Shaping a nanobody against a DUF4440 domain-containing protein

The surface this nanobody covers is mostly beta strand, where exposed aromatic and aliphatic side chains lie among small hydroxyl groups and several acidic residues. It belongs to our target, a DUF4440 domain-containing protein from Gammaproteobacteria.

Target sequence: MHTTYKLSALLYTLLLFAALPAEAQSSDDEVAVWAMVEQQWRAEKRGDKDWVDELLSADFVGWPTDSPAPRNKASTRLWNEFNSRQSELLEFELYPQAIVIHGDMAVVHYLYTAANKVKGGDVEFSSGRYSDILVRSDNGWRFVAWHGGNDK

Starting nanobody: QVQLAESGGGLVQAGGSLRLSCAASGRGIIPLEMGWFRQAPGKERDFVAGILAKSGKTYYADSVKGRFTITRDNYKNTLYLQMDSLKPEDTAVYYCKGTFYLYDERRMERVWGQGTLVTVSS

Predicted starting complex, target first:
């Protein structure tokens, strides 16, 4: 798996051009926000049970495209538990498309591919997109919303 | 916009080998994942093997693991399936499937090939 903080070190080195503290801070925030997206996917791959509570804000509401309605934090936790019993996320690849830092809020647009082992079945490949919205908190960035899912 | 063309199917005796090819064509396409599926008469289309484009990691159905090998040629944008130690139960129409990012259109497209028939006689 990638070590996100090696890239952070390289990004700090690249900021030697930057005379602007705002650009340096924005680049650090972009790295931190992207690391959160990767951490969420890695936690799902590992089957961690605590990531919903740790990574999502209390007022989180997401809207996967396969859901007829938005899902709050509690609903997301229950769906995550159910889905983890039905399949195993074997691998994922993430392709960031845009990261916007706006003060204490961030928006991340990305594409993904994933391989899942369905219980009692074969490997299924999926692909799609997500837009994640994060907010800065006392303990780092937290997800407040997302929308996305498999492409048609 | 994206087209997949399979080739290499045919009749082979049990224990033999075949190599399937799937050429991807289209303007401004970036492969994200590709795979092989098969459909025997009267059955659903089943996963055979897949490959993730970025990592190159491969996955196989249990029934073919150790006998089939999926590879991809980045230069030719071509997917291969080497099928060794073929059994009569491998008889099926084999389909190439791929997910591509279309750079100019900024969207993903899932594409199936037309299929190529593999018949394994005992």
């Amino acid at each position: 798996m990638h070590t996100t903080y090696k890239l952070s070190a390289l990004l700090y080195t690249l900021l030697l051009f930057a005379a602007l503290p705002a650009e340096a801070q924005s680049s650090d925030d972009e790295v931190a926000v992207w690391a959160m997206v990767e951490q969420q996917w890695r936690a799902e791959k590992r089957g961690d049970k605590d990531w919903v509570d740790e990574l999502l804000s209390a007022d989180f509401v997401g809207w996967p495209t396969d859901s007829p309605a938005p899902r709050n934090k509690a609903s997301t936790r229950l769906w995550n538990e159910f889905n983890s019993r039905q399949s195993e996320l074997l691998e994922f690849e993430l392709y960031p498309q845009a990261i916007v830092i706006h003060g204490d809020m961030a928006v991340v647009h990305y594409l993904y591919t994933a391989a899942n082992k369905v219980k009692g079945g074969d490997v299924e490949f999926s692909s799609g997109r997500y837009s994640d919205i994060l907010v800065r908190s006392d303990n780092g960035w937290r997800f407040v919303a997302w929308h996305g899912g498999n492409d048609k | 916009q994206v087209q997949l063309a399979e080739s290499g199917g045919g009749l082979v005796q049990a224990g033999g080998s075949l190599r399937l090819s799937c050429a991807a064509s289209g303007r401004g396409i970036i492969p994200l994942e590709m795979g092989w599926f098969r459909q025997a008469p009267g059955k659903e289309r089943d996963f055979v093997a897949g490959i993730l484009a970025k990592s190159g990691k491969t996955y196989y159905a249990d029934s073919v693991k150790g006998r089939f090998t999926i590879t991809r040629d980045n230069y030719k944008n071509t997917l291969y399936l080497q099928m060794d130690s073929l059994k009569p139960e491998d008889t099926a129409v084999y389909y190439c499937k791929g997910t591509f990012y279309l750079y100019d259109e900024r969207r993903m497209e899932r594409v199936w090939g037309q299929g190529t028939l593999v018949t394994v006689s005992s």

Every structure and outcome here is computed, so treat each as a plausible prediction that no experiment has checked. Residues are numbered sequentially along each chain, not by an antibody scheme. Each round mutates the running best binder and is judged against it.

Round 1. Q: For binding to the target, is the Ile51Arg and Leu52Val variant an upgrade or a downgrade? A: A large predicted downgrade. In the binder's CDR2, Leu52 rests against target Glu91, Glu93 and Phe125, while binder Ile51 only grazes that phenylalanine. The variant has no reliable bound structure. Either shortening the leucine or adding a bulky charge beside it could spoil the fit, and we keep neither.

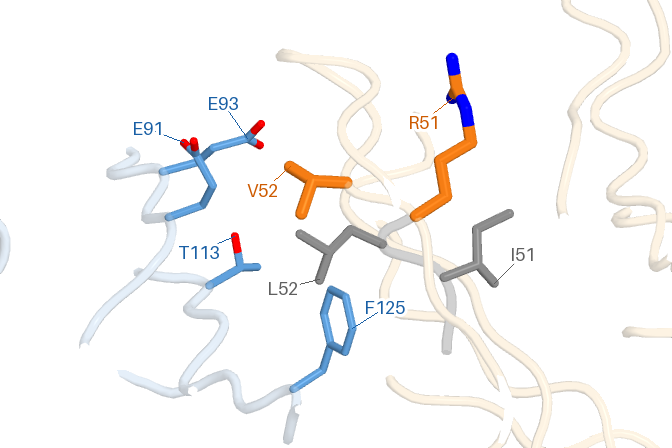
Ile51Arg and Leu52Val near target Glu91, Glu93 and Phe125, with old side chains in gray, new ones in orange and target residues in blue. In every panel, a dashed line is a polar contact in that particular model; the discussion ignores those that don't recur across predictions.

Round 2. Q: With Ile30Arg, does the binder become less sticky toward the target? A: No, it is predicted to become stickier. Ile30, in CDR1, has no consistent partner, whereas the arginine lies against target Tyr95. Its longer side chain probably supplies the reach, and arginine generally pairs well with aromatic rings. This becomes the running best.

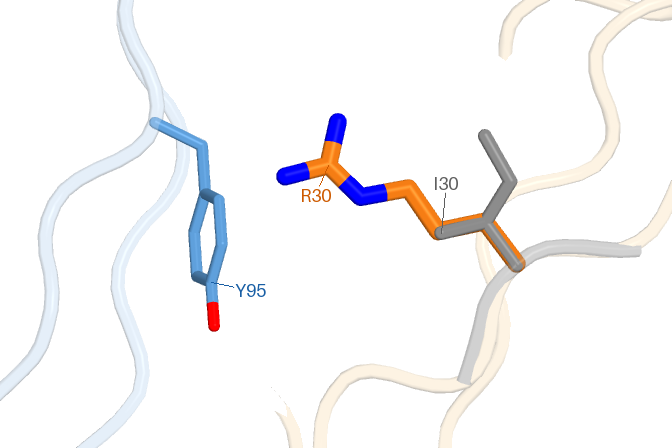
Ile30Arg beside target Tyr95, with the old binder overlaid on the new pose.

Round 3. Q: Should we expect Arg110His to boost binding? A: No, expect a decline. In the running best, Arg110 of CDR3 hydrogen-bonds to target Ser127. With histidine, the binder cannot be placed with confidence. Perhaps the shorter side chain gives up that bond and nothing in this design compensates. We keep the arginine.

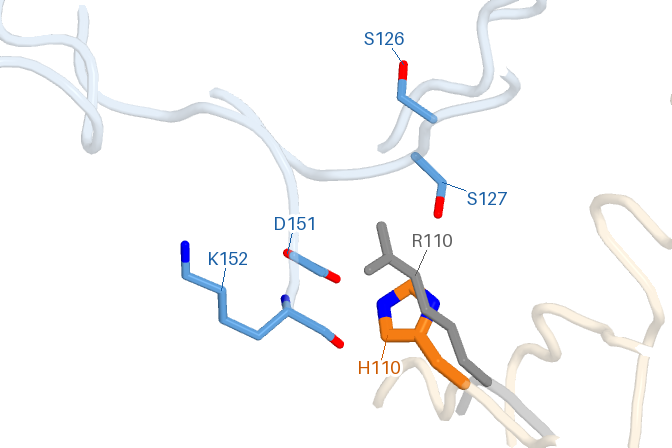
Arg110His with target Ser126, Ser127, Asp151 and Lys152.

Round 4. Q: Would Arg110Asn tighten or loosen the grip on the target? A: Loosen it greatly, by prediction. Asparagine can form hydrogen bonds, but it may be too short to replace the one from arginine to target Ser127. No trustworthy complex emerges to check that idea, and the running best stands.

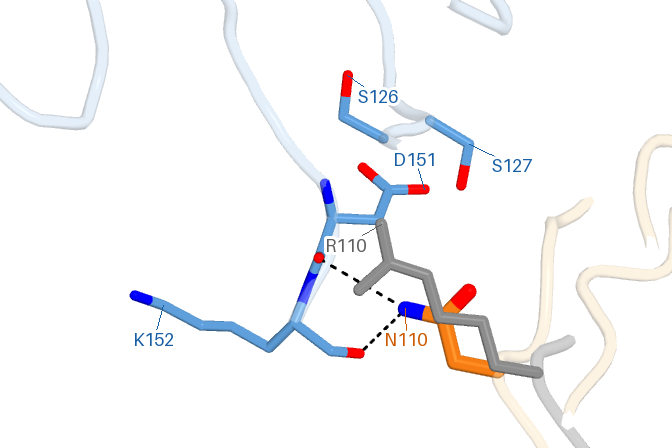
Arg110Asn with target Ser126, Ser127, Asp151 and Lys152.

Round 5. Q: True or false: with Gly50Arg and Arg110Trp, the binder no longer binds as well as the running best? A: True, it is predicted to bind far less well. Binder Gly50 sits at the edge of target Phe125, where arginine may be hard to accommodate, and tryptophan replaces the side chain bonded to target Ser127. The variant finds no convincing placement, and we cannot divide the blame. Both mutations are dropped.

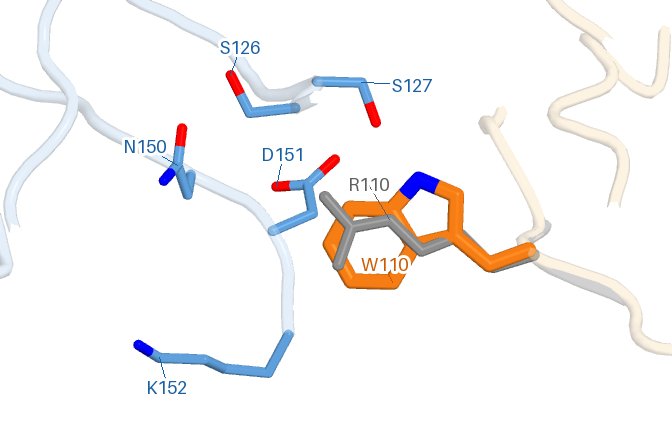
Arg110Trp, overlaid on the earlier design's pose, near target Ser127, Asn150, Asp151 and Lys152.

Round 6. Q: For binding, is Thr99Ile an upgrade or a downgrade? A: A predicted downgrade. Thr99 in CDR3 just brushes target Ser127, while isoleucine presses against both that serine and target Thr113. Among other shifts, binder Leu52 loses target Phe125, and binder Asp46 approaches the like charge of target Asp122. Extra hydrophobic bulk beside two hydroxyl groups may disturb more than it adds, so threonine stays.

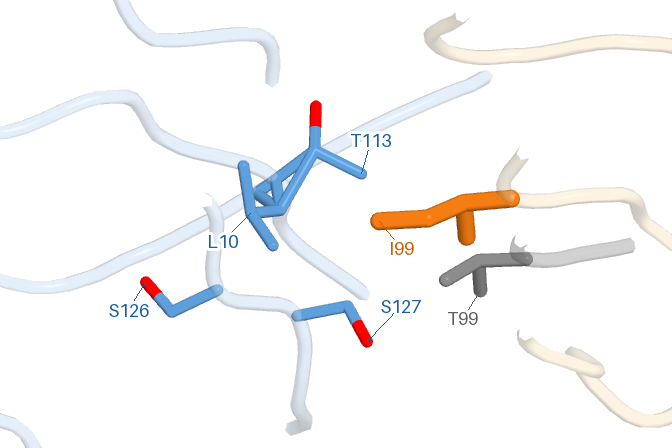
Thr99Ile with target Thr113, Ser126 and Ser127.

Round 7. Q: With Arg30Phe, does the binder become less sticky? A: No, it is modelled as about equally sticky. Arginine lies against target Tyr95, and phenylalanine only skims it. The contacts do not explain why the lighter touch costs so little. Arg30 is retained.

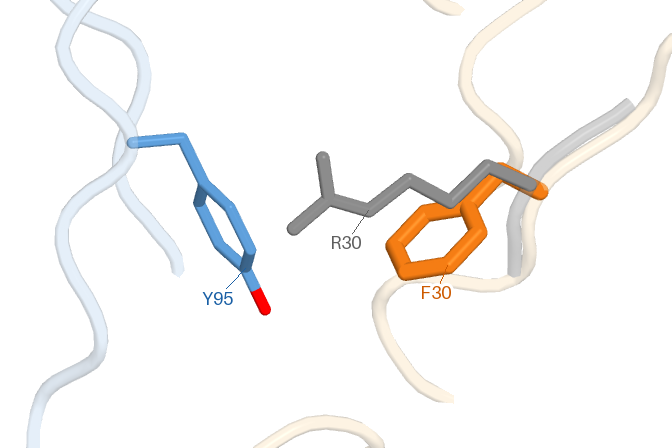
Arg30Phe beside target Tyr95.

Round 8. Q: Should we expect Arg110Phe to boost binding? A: No, expect a steep decline. A phenyl ring cannot reproduce arginine's hydrogen bond to target Ser127, and it may be a poor match for such polar surroundings. With no dependable structure for the variant, this remains an inference. The running best is unchanged.

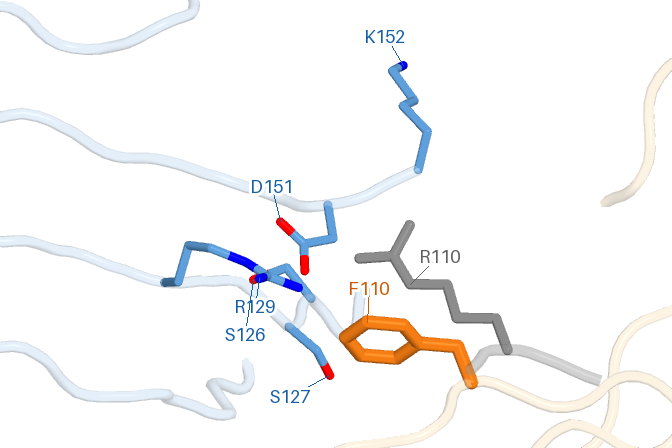
Arg110Phe with target Ser127, Arg129, Asp151 and Lys152.

Round 9. Q: Would Glu33Gln together with Arg110His tighten or loosen the grip? A: Tighten it, the prediction says. Glu33 in CDR1 touches target Phe125; glutamine keeps that contact and adds target Thr113. At binder position 110, the bond to target Ser127 gives way to histidine resting on target Asp151. Recall that Arg110His alone does worse in round 3, so Gln33 makes the difference when histidine is present, possibly because a neutral amide is easier to bury than a carboxylate. We have not seen Glu33Gln alone, and both mutations go forward.

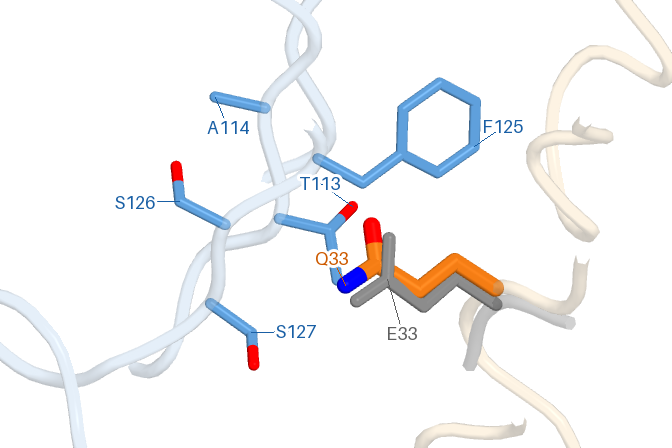
Glu33Gln with target Thr113, Ala114 and Phe125.

Round 10. Q: True or false: with Lys54Gly and Met108Ile, the binder no longer binds as well as the running best? A: True, its predicted binding is weaker. Lys54 in CDR2 leans on target Glu93 and bonds to it through the backbone, whereas glycine hardly reaches it, perhaps because the loop is more flexible. Met108 in CDR3 contacts target Leu111 and Ser127, and isoleucine keeps only the leucine. Either loss could matter, and neither mutation is kept.

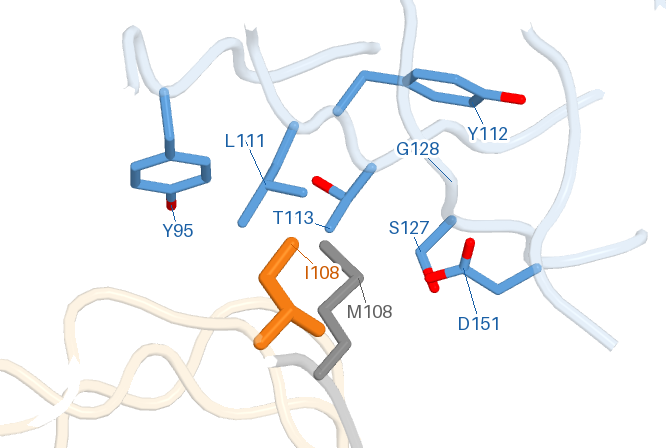
Met108Ile with target Leu111, Ser127 and Asp151.

Round 11. Q: For binding, is Leu52Tyr an upgrade or a downgrade? A: A large downgrade, as computed. Leucine fits among target Glu91, Glu93 and Phe125, but tyrosine leaves the binding arrangement uncertain. The ring is probably too large for the space. Round 1 is consistent with a need for leucine's particular shape, although valine is not tested alone there. Leu52 stays.

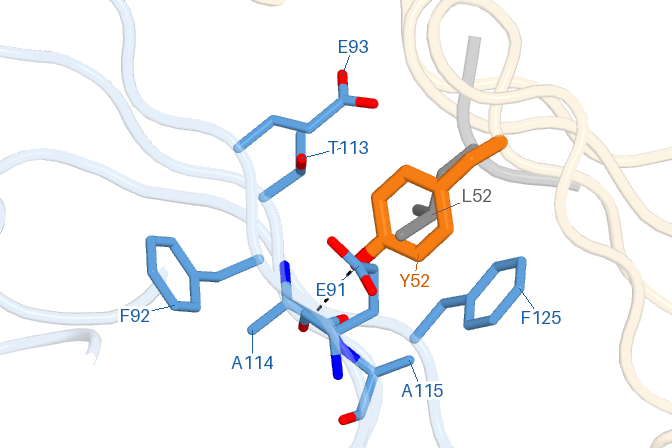
Leu52Tyr with target Glu91, Glu93 and Phe125.

Round 12. Q: With Ser55Tyr, does the binder become less sticky? A: Yes, it is expected to be less sticky. Ser55 in CDR2 hydrogen-bonds to target Glu93 through both backbone and side chain. Tyrosine loses these bonds and makes only glancing contact, presumably because its hydroxyl sits too far from the backbone to share the same carboxylate. We keep the serine.

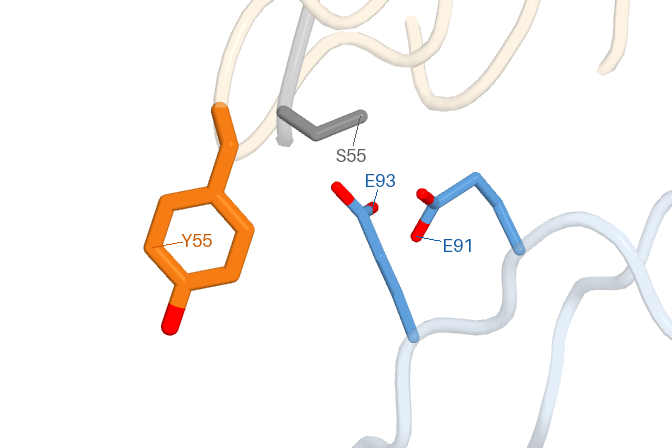
Ser55Tyr with target Glu91 and Glu93.

Round 13. Q: Should we expect Gly50Met with Ser55Asn to boost binding? A: No, a decline is predicted. Methionine makes fuller contact with target Phe125 than glycine does. Asparagine preserves the backbone bond to target Glu93 but loses serine's side-chain bond. That loss echoes round 12, though the methionine may also contribute. Both are set aside.

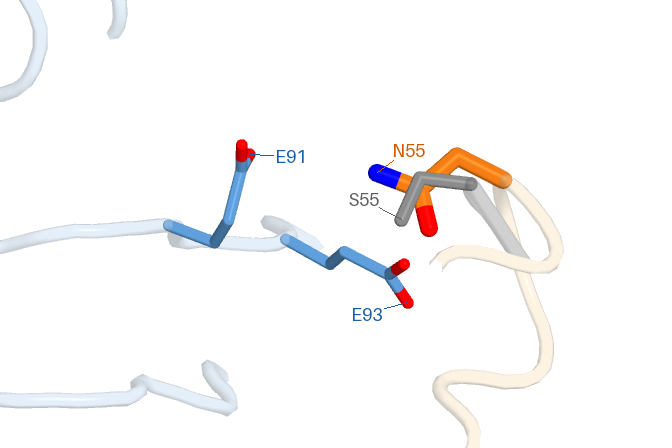
Ser55Asn with target Glu91 and Glu93.

Round 14. Q: Would Met108Ser tighten or loosen the grip? A: Tighten it greatly, by prediction. Methionine lies against target Leu111 and Ser127. Serine instead hydrogen-bonds to target Ser127 and Asp151, and its backbone also bonds to that aspartate. Elsewhere, binder Gln33 gains hydrogen bonds to target Thr113 and the backbone of target Ala114, and binder Phe37 meets target Asp122, although binder Phe47 and Tyr59 leave target Phe125. A small polar residue seems to let the binder settle into a better-bonded position. This is the new running best.

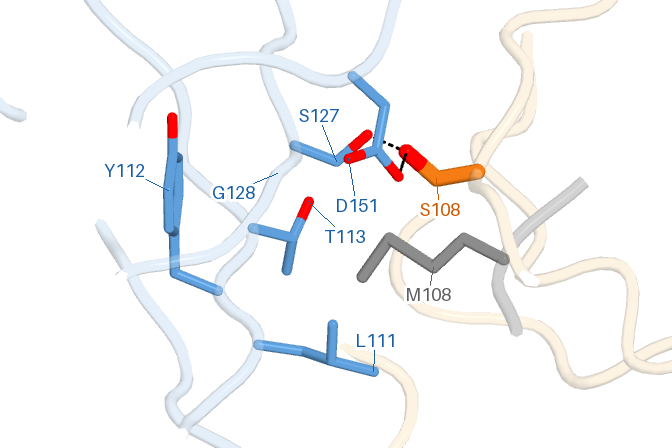
Met108Ser with target Leu111, Ser127 and Asp151.

Round 15. Q: True or false: with Thr99Val and Asp104Glu, the binder no longer binds as well as the running best? A: True, it is computed to bind far less well. Binder Thr99 lightly touches target Thr113, Phe125 and Ser127, while valine sits more firmly on that serine. Binder position 104 has no steady contact either way. Some contacts appear elsewhere, but the hydrogen bonds from binder Gln33 to target Thr113 and from the binder's Arg106 backbone to target Arg129 disappear. Valine is about threonine's size, so the missing hydroxyl is a suspect, though this pair alone cannot establish that. We keep neither mutation.

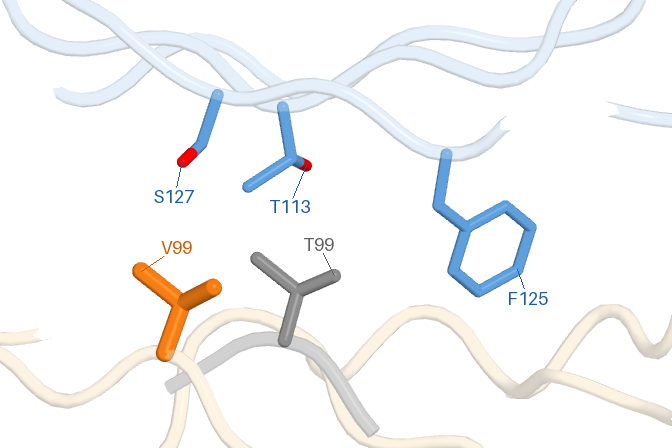
Thr99Val with target Thr113, Phe125 and Ser127.

Round 16. Q: For binding, is Asp104Glu alone an upgrade or a downgrade? A: Neither; a predicted sideways move. Neither acidic side chain engages the target from this CDR3 position, and a new contact between binder Leu52 and target Phe92 brings no clear benefit. This points to Thr99Val as the likely cause of the loss in round 15. The running best stands.

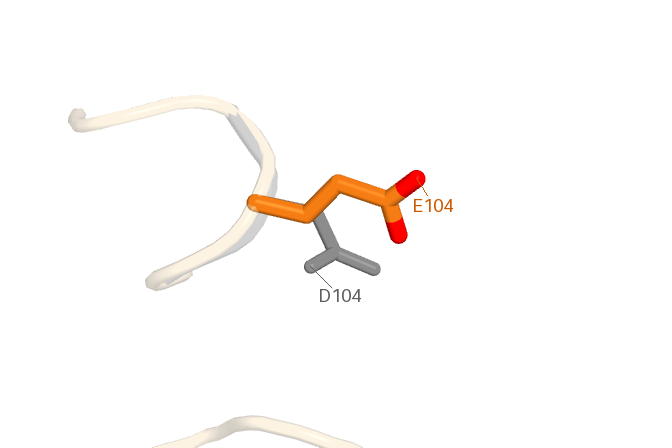
Asp104Glu, with no target residue near enough to be drawn.

The overall best is the design from round 14, carrying Ile30Arg, Glu33Gln, Met108Ser and Arg110His. It is predicted to bind far better than the start, and its interface is modelled with confidence.

Final nanobody: QVQLAESGGGLVQAGGSLRLSCAASGRGIRPLQMGWFRQAPGKERDFVAGILAKSGKTYYADSVKGRFTITRDNYKNTLYLQMDSLKPEDTAVYYCKGTFYLYDERRSEHVWGQGTLVTVSS

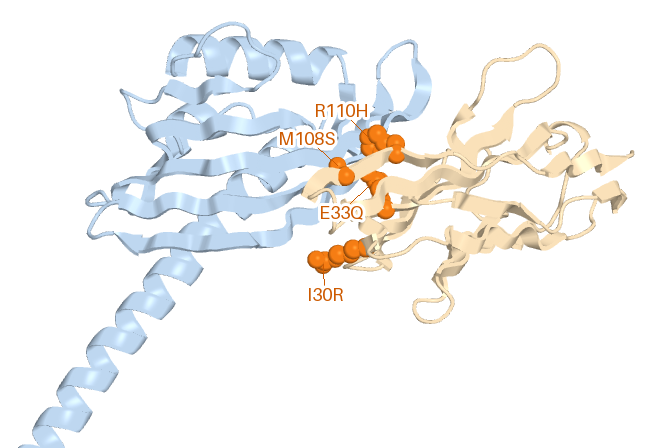
The whole final complex, with the target in pale blue, the binder in pale orange and the side chains that differ from the start as orange spheres.

So what does this target want from a binder? The predictions favor neutral hydrogen-bonding side chains facing its polar groups: above all a small serine at binder position 108 for target Ser127 and Asp151, and also glutamine at binder position 33 for target Thr113 and Ala114. Binder His110, which ends up against target Phe125 and Ser126, is favored over arginine only in company with Gln33. Near target Tyr95, arginine or phenylalanine serves about equally at binder position 30.

In CDR2, the predictions favor keeping a medium-sized hydrophobic Leu52 against target Glu91 and Glu93, with binder Lys54 and Ser55 bonded to the latter. Binder Lys57 adds a salt bridge to target Glu91, and binder Leu32, Phe37, Phe47, Tyr59 and Tyr101 supply packing, although none of these is tested by mutation.

The changes to avoid in the binder, by these predictions, are a bulky ring at 52 or 55, a hydrophobic replacement for Thr99, and replacing Arg110 while Glu33 remains. On this surface, well-placed hydrogen bonds appear to count for more than added bulk.